# Changing a nanobody against dTDP-4-dehydrorhamnose 3,5-epimerase

Target, a bacterial dTDP-4-dehydrorhamnose 3,5-epimerase: MKYTETPIEGAVIIELEKHEDARGFFARGFCKKEFEEHGLEHEIVQCNFSKSVKKGTLRGMHYQSPPHAEVKMVRCLNGAIYDVIVDIRKDSPTYKQWFGVKLTDKDYKMLYIPKGLAHGFQTLEENSVIFYMVTENYNQQSERGVRWNDPAFDIDWPLSVTEISEKDQAFTDYYE

Starting nanobody: EVQLVESGGGLVQAGGSLRLSCVASGIILSTRYIAWYRQPPGNERDWVATIQKGKPNYADSVKGRFTVSRDNAKNTLYLQMNSLEPEDTATYYCWDNRQMIWGQGTLVTVSS

Computed backbone of the complex, before any changes:
């Protein structure tokens, strides 16, 4: 797989190395050995699907606090999303910065999201499906969020929001 | 309407320097997440440098050689490229993350 750094410290874009023939292609979607060689966490304990019916659906921004902080690895399997991370690690060289990347069912790009980042996405097509792997089980007591439109981060979402949960709208202003 | 226009590319020998410019119109650069990317021949676009809220960050391959800066009066982002190597050969793009808009690009060719 091809590993490319992003503007956010420790966040990585991972791309398929396709082996193509007349039938299509074969490619590794995950490889523990390669992750170890790149210094990436690889102890996957949970995998999830998320389907959103409407274009412009927004989910996020979510994270789990220590000691249940998670690494998250996100790929789009159908449609397209704008996948967004925010660095809320106070001692990070990229603290309070955000980064967005388009993930599609054409490119199969994966965003590797280190611990301590808040994550969300907006769908760019109807019936978009993401698949993501995490290194920590869901823990309700550790679940945290920052609001998608929080002025501390000023995230530039590509579309008007067409669907968003009450929970995701209700996060209070980030400060510190 | 938002436009980003890159310039300053060209042919340069290894070890040389170039300064790229990205002139923005339709936005105020000081309020934006603006980044430099590059696309080597036959490859995907790779992140090079970013300014976000006045703080520059660099890809590991260019740290210590490239410097990103901004002139707010001219609404222009710069990329100063020093100690150029043949692997720096690429089309360089300016990116506005808010609008998901690329400039047209400027070609940099580094010969040995």
């Amino acid at each position: 797989m091809k590993y490319t750094e992003t503007p956010i410290e420790g966040a990585v874009i991972i791309e398929l190395e396709k082996h193509e023939d007349a039938r299509g292609f074969f490619a590794r979607g995950f490889c523990k050995k390669e992750f170890e060689e790149h210094g990436l966490e690889h102890e996957i304990v949970q995998c999830n699907f998320s389907k959103s019916v409407k274009k412009g659906t927004l989910r996020g921004m979510h994270y789990q606090s220590p000691p249940h902080a998670e690494v998250k690895m996100v790929r789009c399997l159908n449609g397209a999303i704008y996948d967004v991370i925010v660095d809320i690690r106070k001692d990070s060289p990229t603290y309070k910065q955000w980064f967005g990347v388009k993930l599609t069912d054409k490119d199969y790009k994966m965003l590797y999201i280190p611990k301590g980042l808040a994550h969300g996405f907006q769908t760019l097509e109807e019936n978009s499906v993401i698949f993501y792997m995490v290194t920590e089980n869901y823990n309700q007591q550790s679940e945290r969020g920052v609001r998608w439109n929080d002025p501390a981060f000023d995230i530039d979402w590509p579309l008007s929001v067409t669907e968003i949960s009450e929970k995701d709208q209700a996060f209070t202003d980030y400060y510190e | 309407e938002v436009q980003l226009v890159e310039s300053g590319g060209g042919l340069v020998q290894a070890g040389g320097s170039l300064r790229l410019s990205c002139v923005a119109s339709g936005i105020i650069l000081s309020t934006r997440y603006i980044a430099w990317y590059r696309q080597p021949p036959g490859n995907e676009r790779d992140w090079v440098a970013t300014i976000q809220k006045g703080k520059p960050n660099y890809a590991d391959s260019v740290k210590g050689r490239f410097t990103v800066s901004r002139d707010n009066a001219k609404n222009t982002l710069y990329l100063q490229m020093n100690s150029l190597e043949p692997e720096d050969t690429a089309t360089y793009y300016c990116w506005d993350n808010r609008q998901m808009i690329w400039g047209q690009g400027t070609l940099v060719t580094v010969s040995s």

The site centers on the target strand carrying Q97 and W98, flanked by Y82 and loops around P7, P93 and D156. Numbering is sequential along each chain, not by an antibody scheme.

Nothing here is measured: structures and outcomes alike come from computational prediction. Each variant changes the current lead, the best nanobody so far, initially the starting sequence.

## N57→F

Binder N57, in CDR2, hydrogen-bonds to target Q97. What does phenylalanine do here?

It is predicted to diminish binding, and the starting design stays. The model finds no reliable placement; losing the hydrogen bond may be costly in these surroundings.

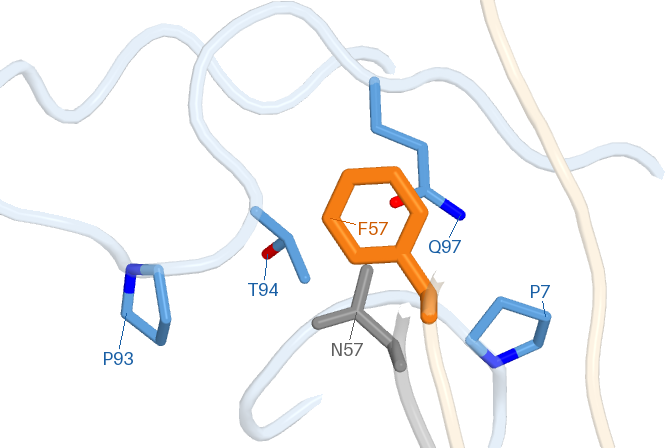
N57→F near target P7, P93, T94 and Q97, with the old side chain gray, the new one orange and target residues blue. In every panel, a dashed line is a polar contact in that particular model; some don't hold up in repeat predictions, and the text doesn't count them.

## Q52→E

In CDR2, Q52 rests against target Q97 and W98 and hydrogen-bonds to the latter's backbone. How does glutamate compare?

The variant is expected to be a much weaker binder and is dropped. Its pose is uncertain. Glutamate keeps the shape but cannot donate a side-chain hydrogen bond, which probably matters here.

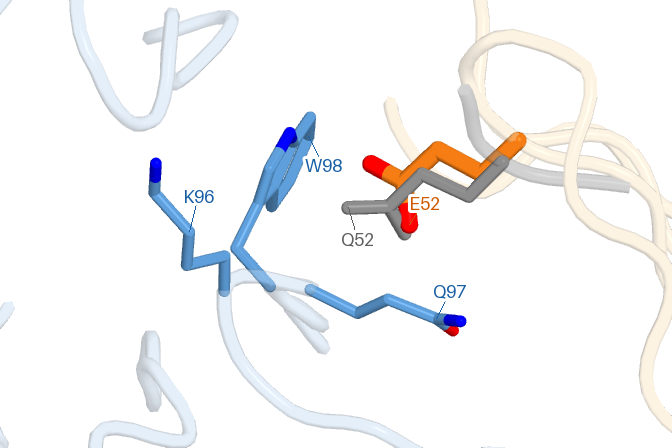
Q52→E beside target K96, Q97 and W98.

## R98→G

Binder R98, in CDR3, lies against target D156 and forms a salt bridge with it. What follows from removing the side chain?

The change is predicted to boost binding, and G98 enters the current lead. Glycine only grazes target Y82, W98, D156 and P158. However, binder K53 gains a salt bridge to target D154, and the backbones of binder K55 and N97 hydrogen-bond to target Q97 and Y82, respectively. Less bulk may let these neighbors settle closer.

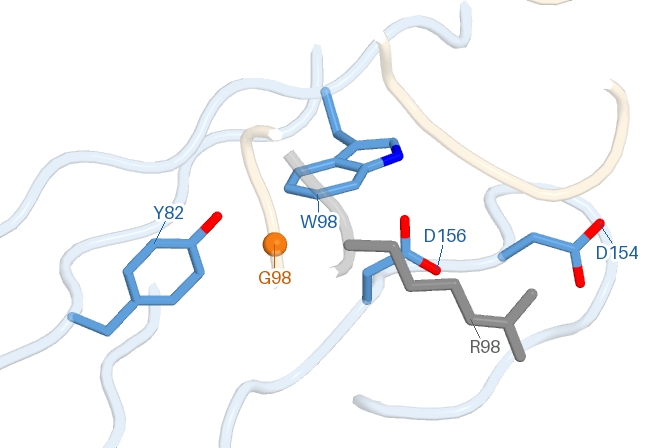
R98→G with target Y82, W98, D154 and D156.

## N57→F alongside G98

Binder N57 still hydrogen-bonds to target Q97. How does phenylalanine fare now?

A much weaker binder is expected, so the current lead stands. No dependable pose emerges, and G98 apparently does not make the ring acceptable.

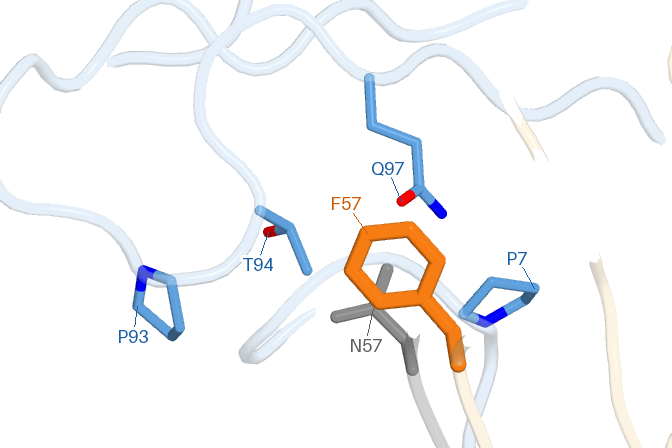
N57→F among target P7, P93, T94 and Q97.

## K55→F

In CDR2, K55 leans on target P93 and hydrogen-bonds to its backbone, while its own backbone bonds to target Q97. What does a ring do here?

It is predicted to diminish binding, and lysine stays. Phenylalanine merely brushes target Q97, suggesting that a rigid ring cannot follow the flexible chain's path.

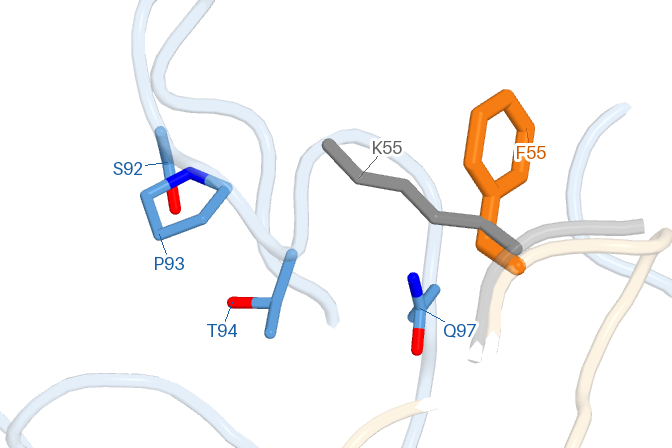
K55→F near target S92, P93, T94 and Q97.

## G98→E

Binder G98 lightly touches target Y82, W98, D156 and P158. What happens with an acidic side chain?

Binding is predicted to diminish sharply, so glycine remains. The model cannot place this variant confidently; crowding and repulsion from target D156 are plausible causes.

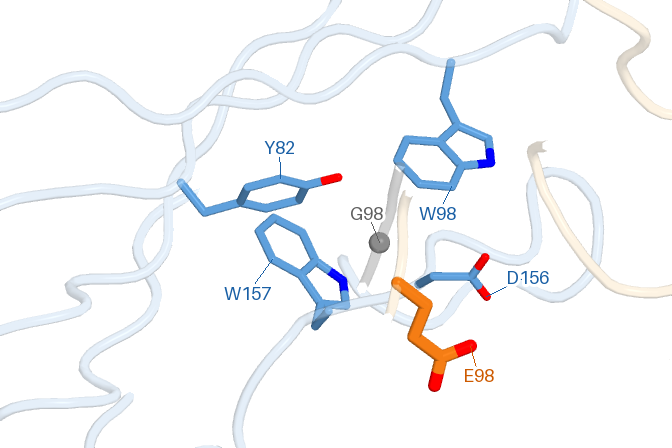
G98→E, overlaid on the earlier design's pose, with target Y82, W98, D156 and W157.

## Y33→W

In CDR1, Y33 sits against target P7, W98 and F99, its backbone hydrogen-bonding to target D156. How does a larger ring compare?

This variant is expected to be a far weaker binder and is set aside. Tryptophan keeps the packing partners and hydrogen-bonds to the target W98 backbone, but the D156 bond disappears. Binder N57 also trades target Q97 for the P7 backbone. The extra bulk may displace the surrounding loops.

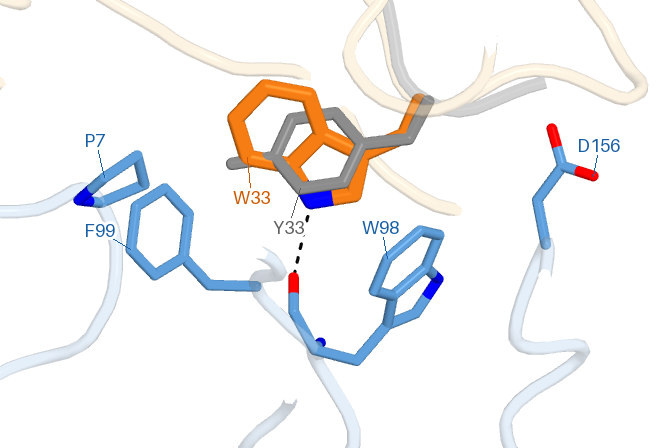
Y33→W with target P7, W98, F99 and D156.

## S30→G/Y33→Q/N57→F

In CDR1, S30 has no steady contact, while Y33 meets target P7, W98, F99 and D156. Binder N57 bonds to target Q97. What do these changes do together?

They are predicted to boost binding greatly, and all join the current lead. Binder G30 still lacks steady contact. Q33 packs against target W98, hydrogen-bonds to its backbone and keeps the D156 bond, while binder F57 lies on target T94 and Q97.

Elsewhere, binder T50 gains a hydrogen bond to target Q97, and binder Q52 reaches the target K96 and F153 backbones, although binder R32 loses a salt bridge to target D156. A slimmer residue 33 may allow a fit that accommodates F57, but no single change can be credited.

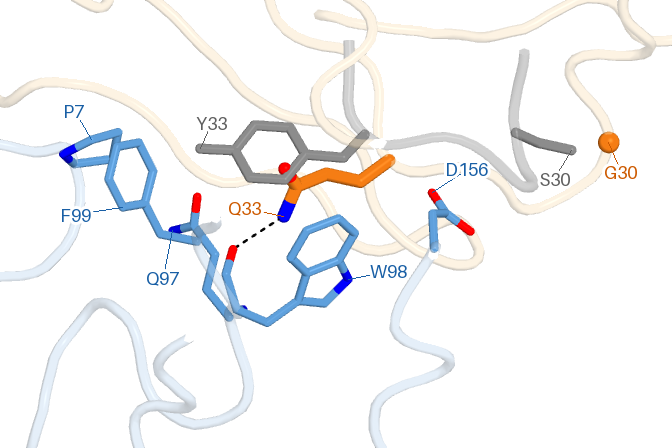
Y33→Q and S30→G with target P7, Q97, W98, F99 and D156.

## T31→K/N97→Q/G98→L

Binder T31, in CDR1, grazes target D154, and G98 makes only light contact. In CDR3, N97 hydrogen-bonds to target Y82 and the G100 backbone, nestling against W98 and G100. What do longer side chains bring?

The result is expected to be a much weaker binder and is discarded. Its placement is unreliable. CDR3 crowding is possible, though the effects cannot be separated.

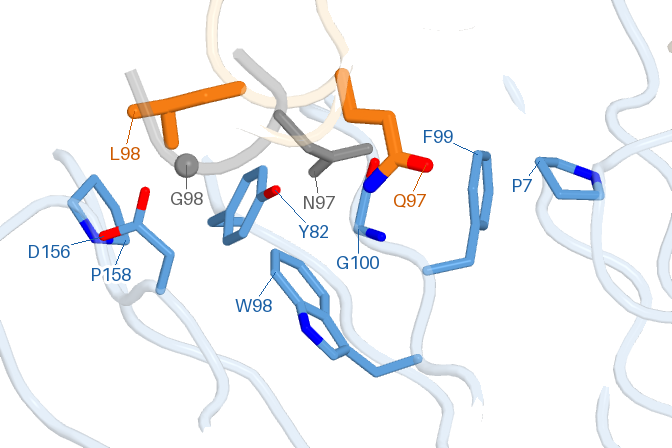
N97→Q and G98→L with target P7, Y82, W98, F99, G100, D156 and P158.

## G98→R

Binder G98 skims target D156, arginine's original salt-bridge partner. What if arginine returns?

Its return is predicted to diminish binding greatly, and G98 is kept. No trustworthy pose results. Space or backbone flexibility seems to matter more here than charge pairing.

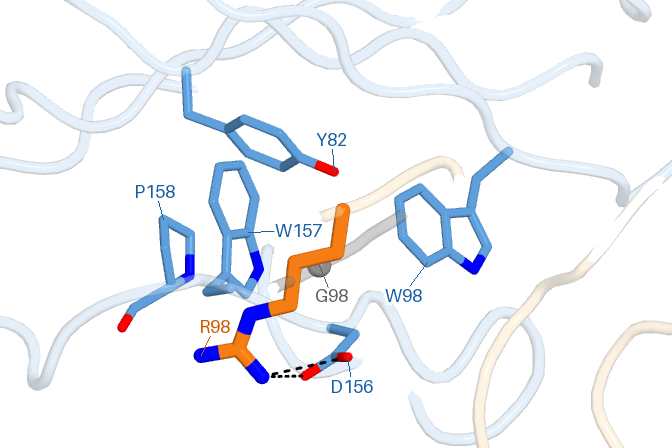
G98→R beside target Y82, W98, D156, W157 and P158.

## K53→A/F57→A/N97→W

In CDR2, K53 bonds to the target P151 backbone and touches D154, while F57 covers target T94 and Q97. Binder N97 links target Y82 and G100. How does redistributing bulk play out?

A far weaker binder is expected, leaving the current lead in place. The pose is unresolved; the alanines may sacrifice contacts, and tryptophan may overfill asparagine's space.

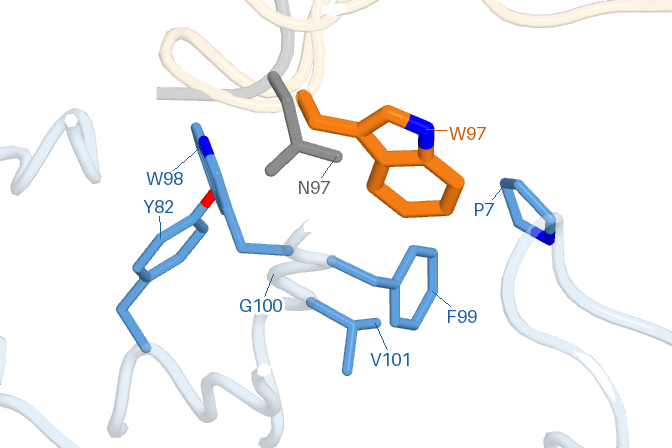
N97→W among target P7, Y82, W98, F99, G100 and V101.

## K55→Q/F57→L/G98→R

Binder K55 now just brushes target Y95, F57 rests on target T94 and Q97, and G98 skims target D156. What does this combination do?

It is predicted to diminish binding substantially and is not kept. Binder Q55 bonds to the target P93 backbone, L57 meets target P7, T94 and Q97, and R98 touches target D156. Binder T50 and Q52 lose their bonds to target Q97 and K96, respectively. Arginine, unfavorable alone, could account for the decline.

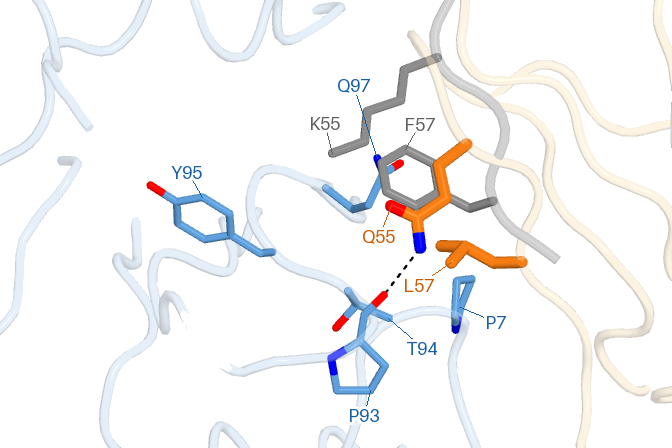
F57→L and K55→Q with target P7, P93, T94, Y95 and Q97.

## Q33→M/F57→N/M100→L

Binder Q33 bonds to the target W98 backbone, F57 contacts target T94 and Q97, and CDR3's M100 lies against target Y82 and K102. How do their replacements fare?

The variant is expected to be a much weaker binder and is dropped. It has no convincing pose. Methionine cannot reproduce glutamine's hydrogen bonding, but altered packing may also contribute.

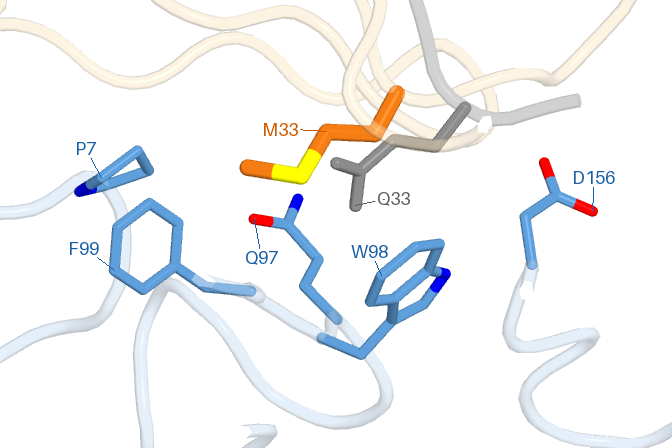
Q33→M near target P7, Q97, W98, F99 and D156.

## Q52→M/K53→Y/F57→L

Binder Q52 bonds to the target backbone at K96, W98 and F153. K53 meets target P151 and D154, and F57 meets target T94 and Q97. What comes of changing these CDR2 residues together?

Binding is predicted to diminish steeply, so none carries forward. With placement uncertain, the loss of Q52's amide is only a plausible explanation.

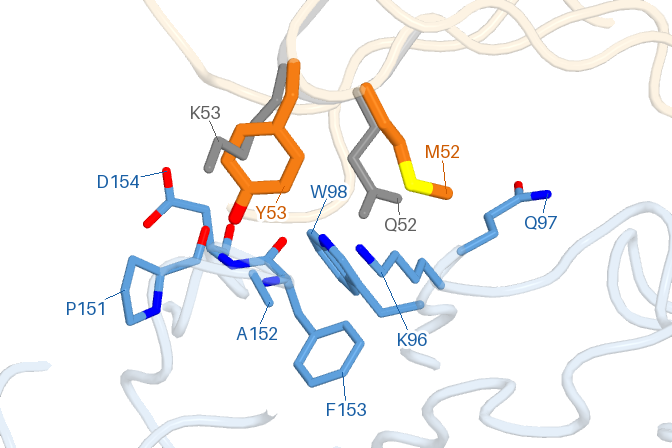
Q52→M and K53→Y, overlaid on the earlier design's pose, with target K96, Q97, W98 and P151 through D154.

## T50→A/F57→I/N97→Q

In CDR2, T50 hydrogen-bonds to target Q97, which F57 also touches. Binder N97 bonds to target Y82 and G100. What is the combined effect?

The model predicts a far weaker binder, and the current lead holds. No pose is reliable. Removing threonine's hydroxyl or lengthening asparagine could disrupt hydrogen bonding.

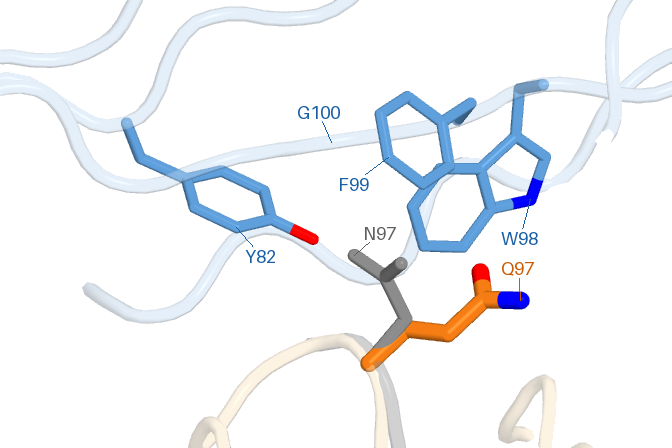
N97→Q, overlaid on the earlier design's pose, with target Y82, W98, F99 and G100.

## Q52→N

Binder Q52 bridges the target K96, W98 and F153 backbones. How does a shorter amide compare?

Shortening is predicted to diminish binding greatly, so glutamine stays. The variant lacks a dependable pose. Together with the glutamate result, this suggests that both reach and amide chemistry matter.

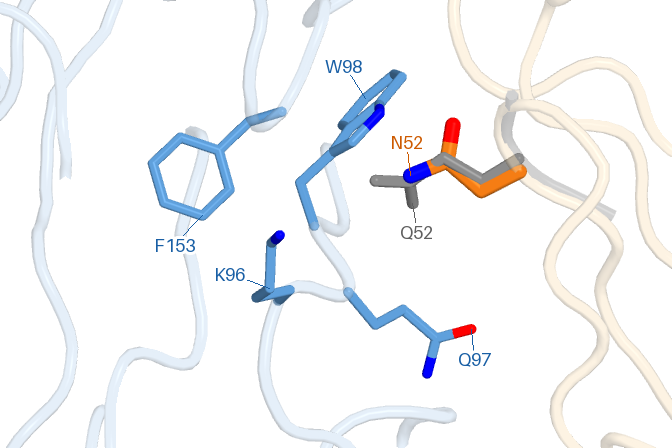
Q52→N beside target K96, Q97, W98 and F153.

## K55→M

Binder K55 makes only glancing contact with target Y95. What does methionine do here?

The variant is expected to be a stronger binder and becomes the current lead. M55 packs against target K96, where a flexible, uncharged chain probably sits more comfortably than another lysine.

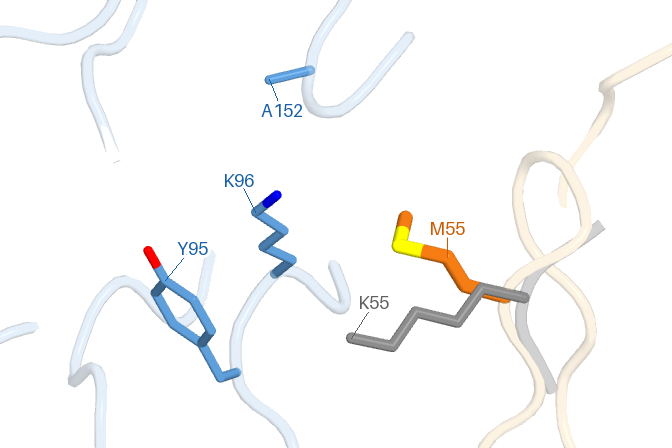
K55→M with target Y95, K96 and A152.

## What this target wants from a binder

The best design carries S30→G/Y33→Q/K55→M/N57→F/R98→G. It is expected to be a much stronger binder than the start, and its interface is confidently modelled.

Final nanobody: EVQLVESGGGLVQAGGSLRLSCVASGIILGTRQIAWYRQPPGNERDWVATIQKGMPFYADSVKGRFTVSRDNAKNTLYLQMNSLEPEDTATYYCWDNGQMIWGQGTLVTVSS

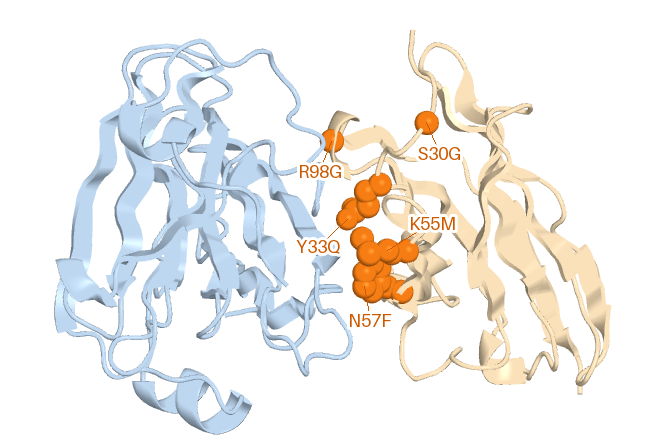
The final complex, with the target pale blue, the binder pale orange and side chains differing from the start as orange spheres.

The predictions favor amides that reach the target's backbone: glutamine at binder positions 33 and 52, around target W98, and asparagine at binder 97, by target G100 and Y82. The evidence is most direct for Q52, whose single changes isolate its role.

Around this core, the favored design uses T50's hydroxyl on target Q97, M55 against target K96, F57 on target T94 and Q97, and M100 against target Y82 and K102. Context matters, since F57 is favored only in the company of G30 and Q33.

At binder position 98, the predictions prefer glycine, even at the cost of a salt bridge. They argue against bulk or charge there, tryptophan at 33, phenylalanine at 55, and a shorter or acidic side chain at 52.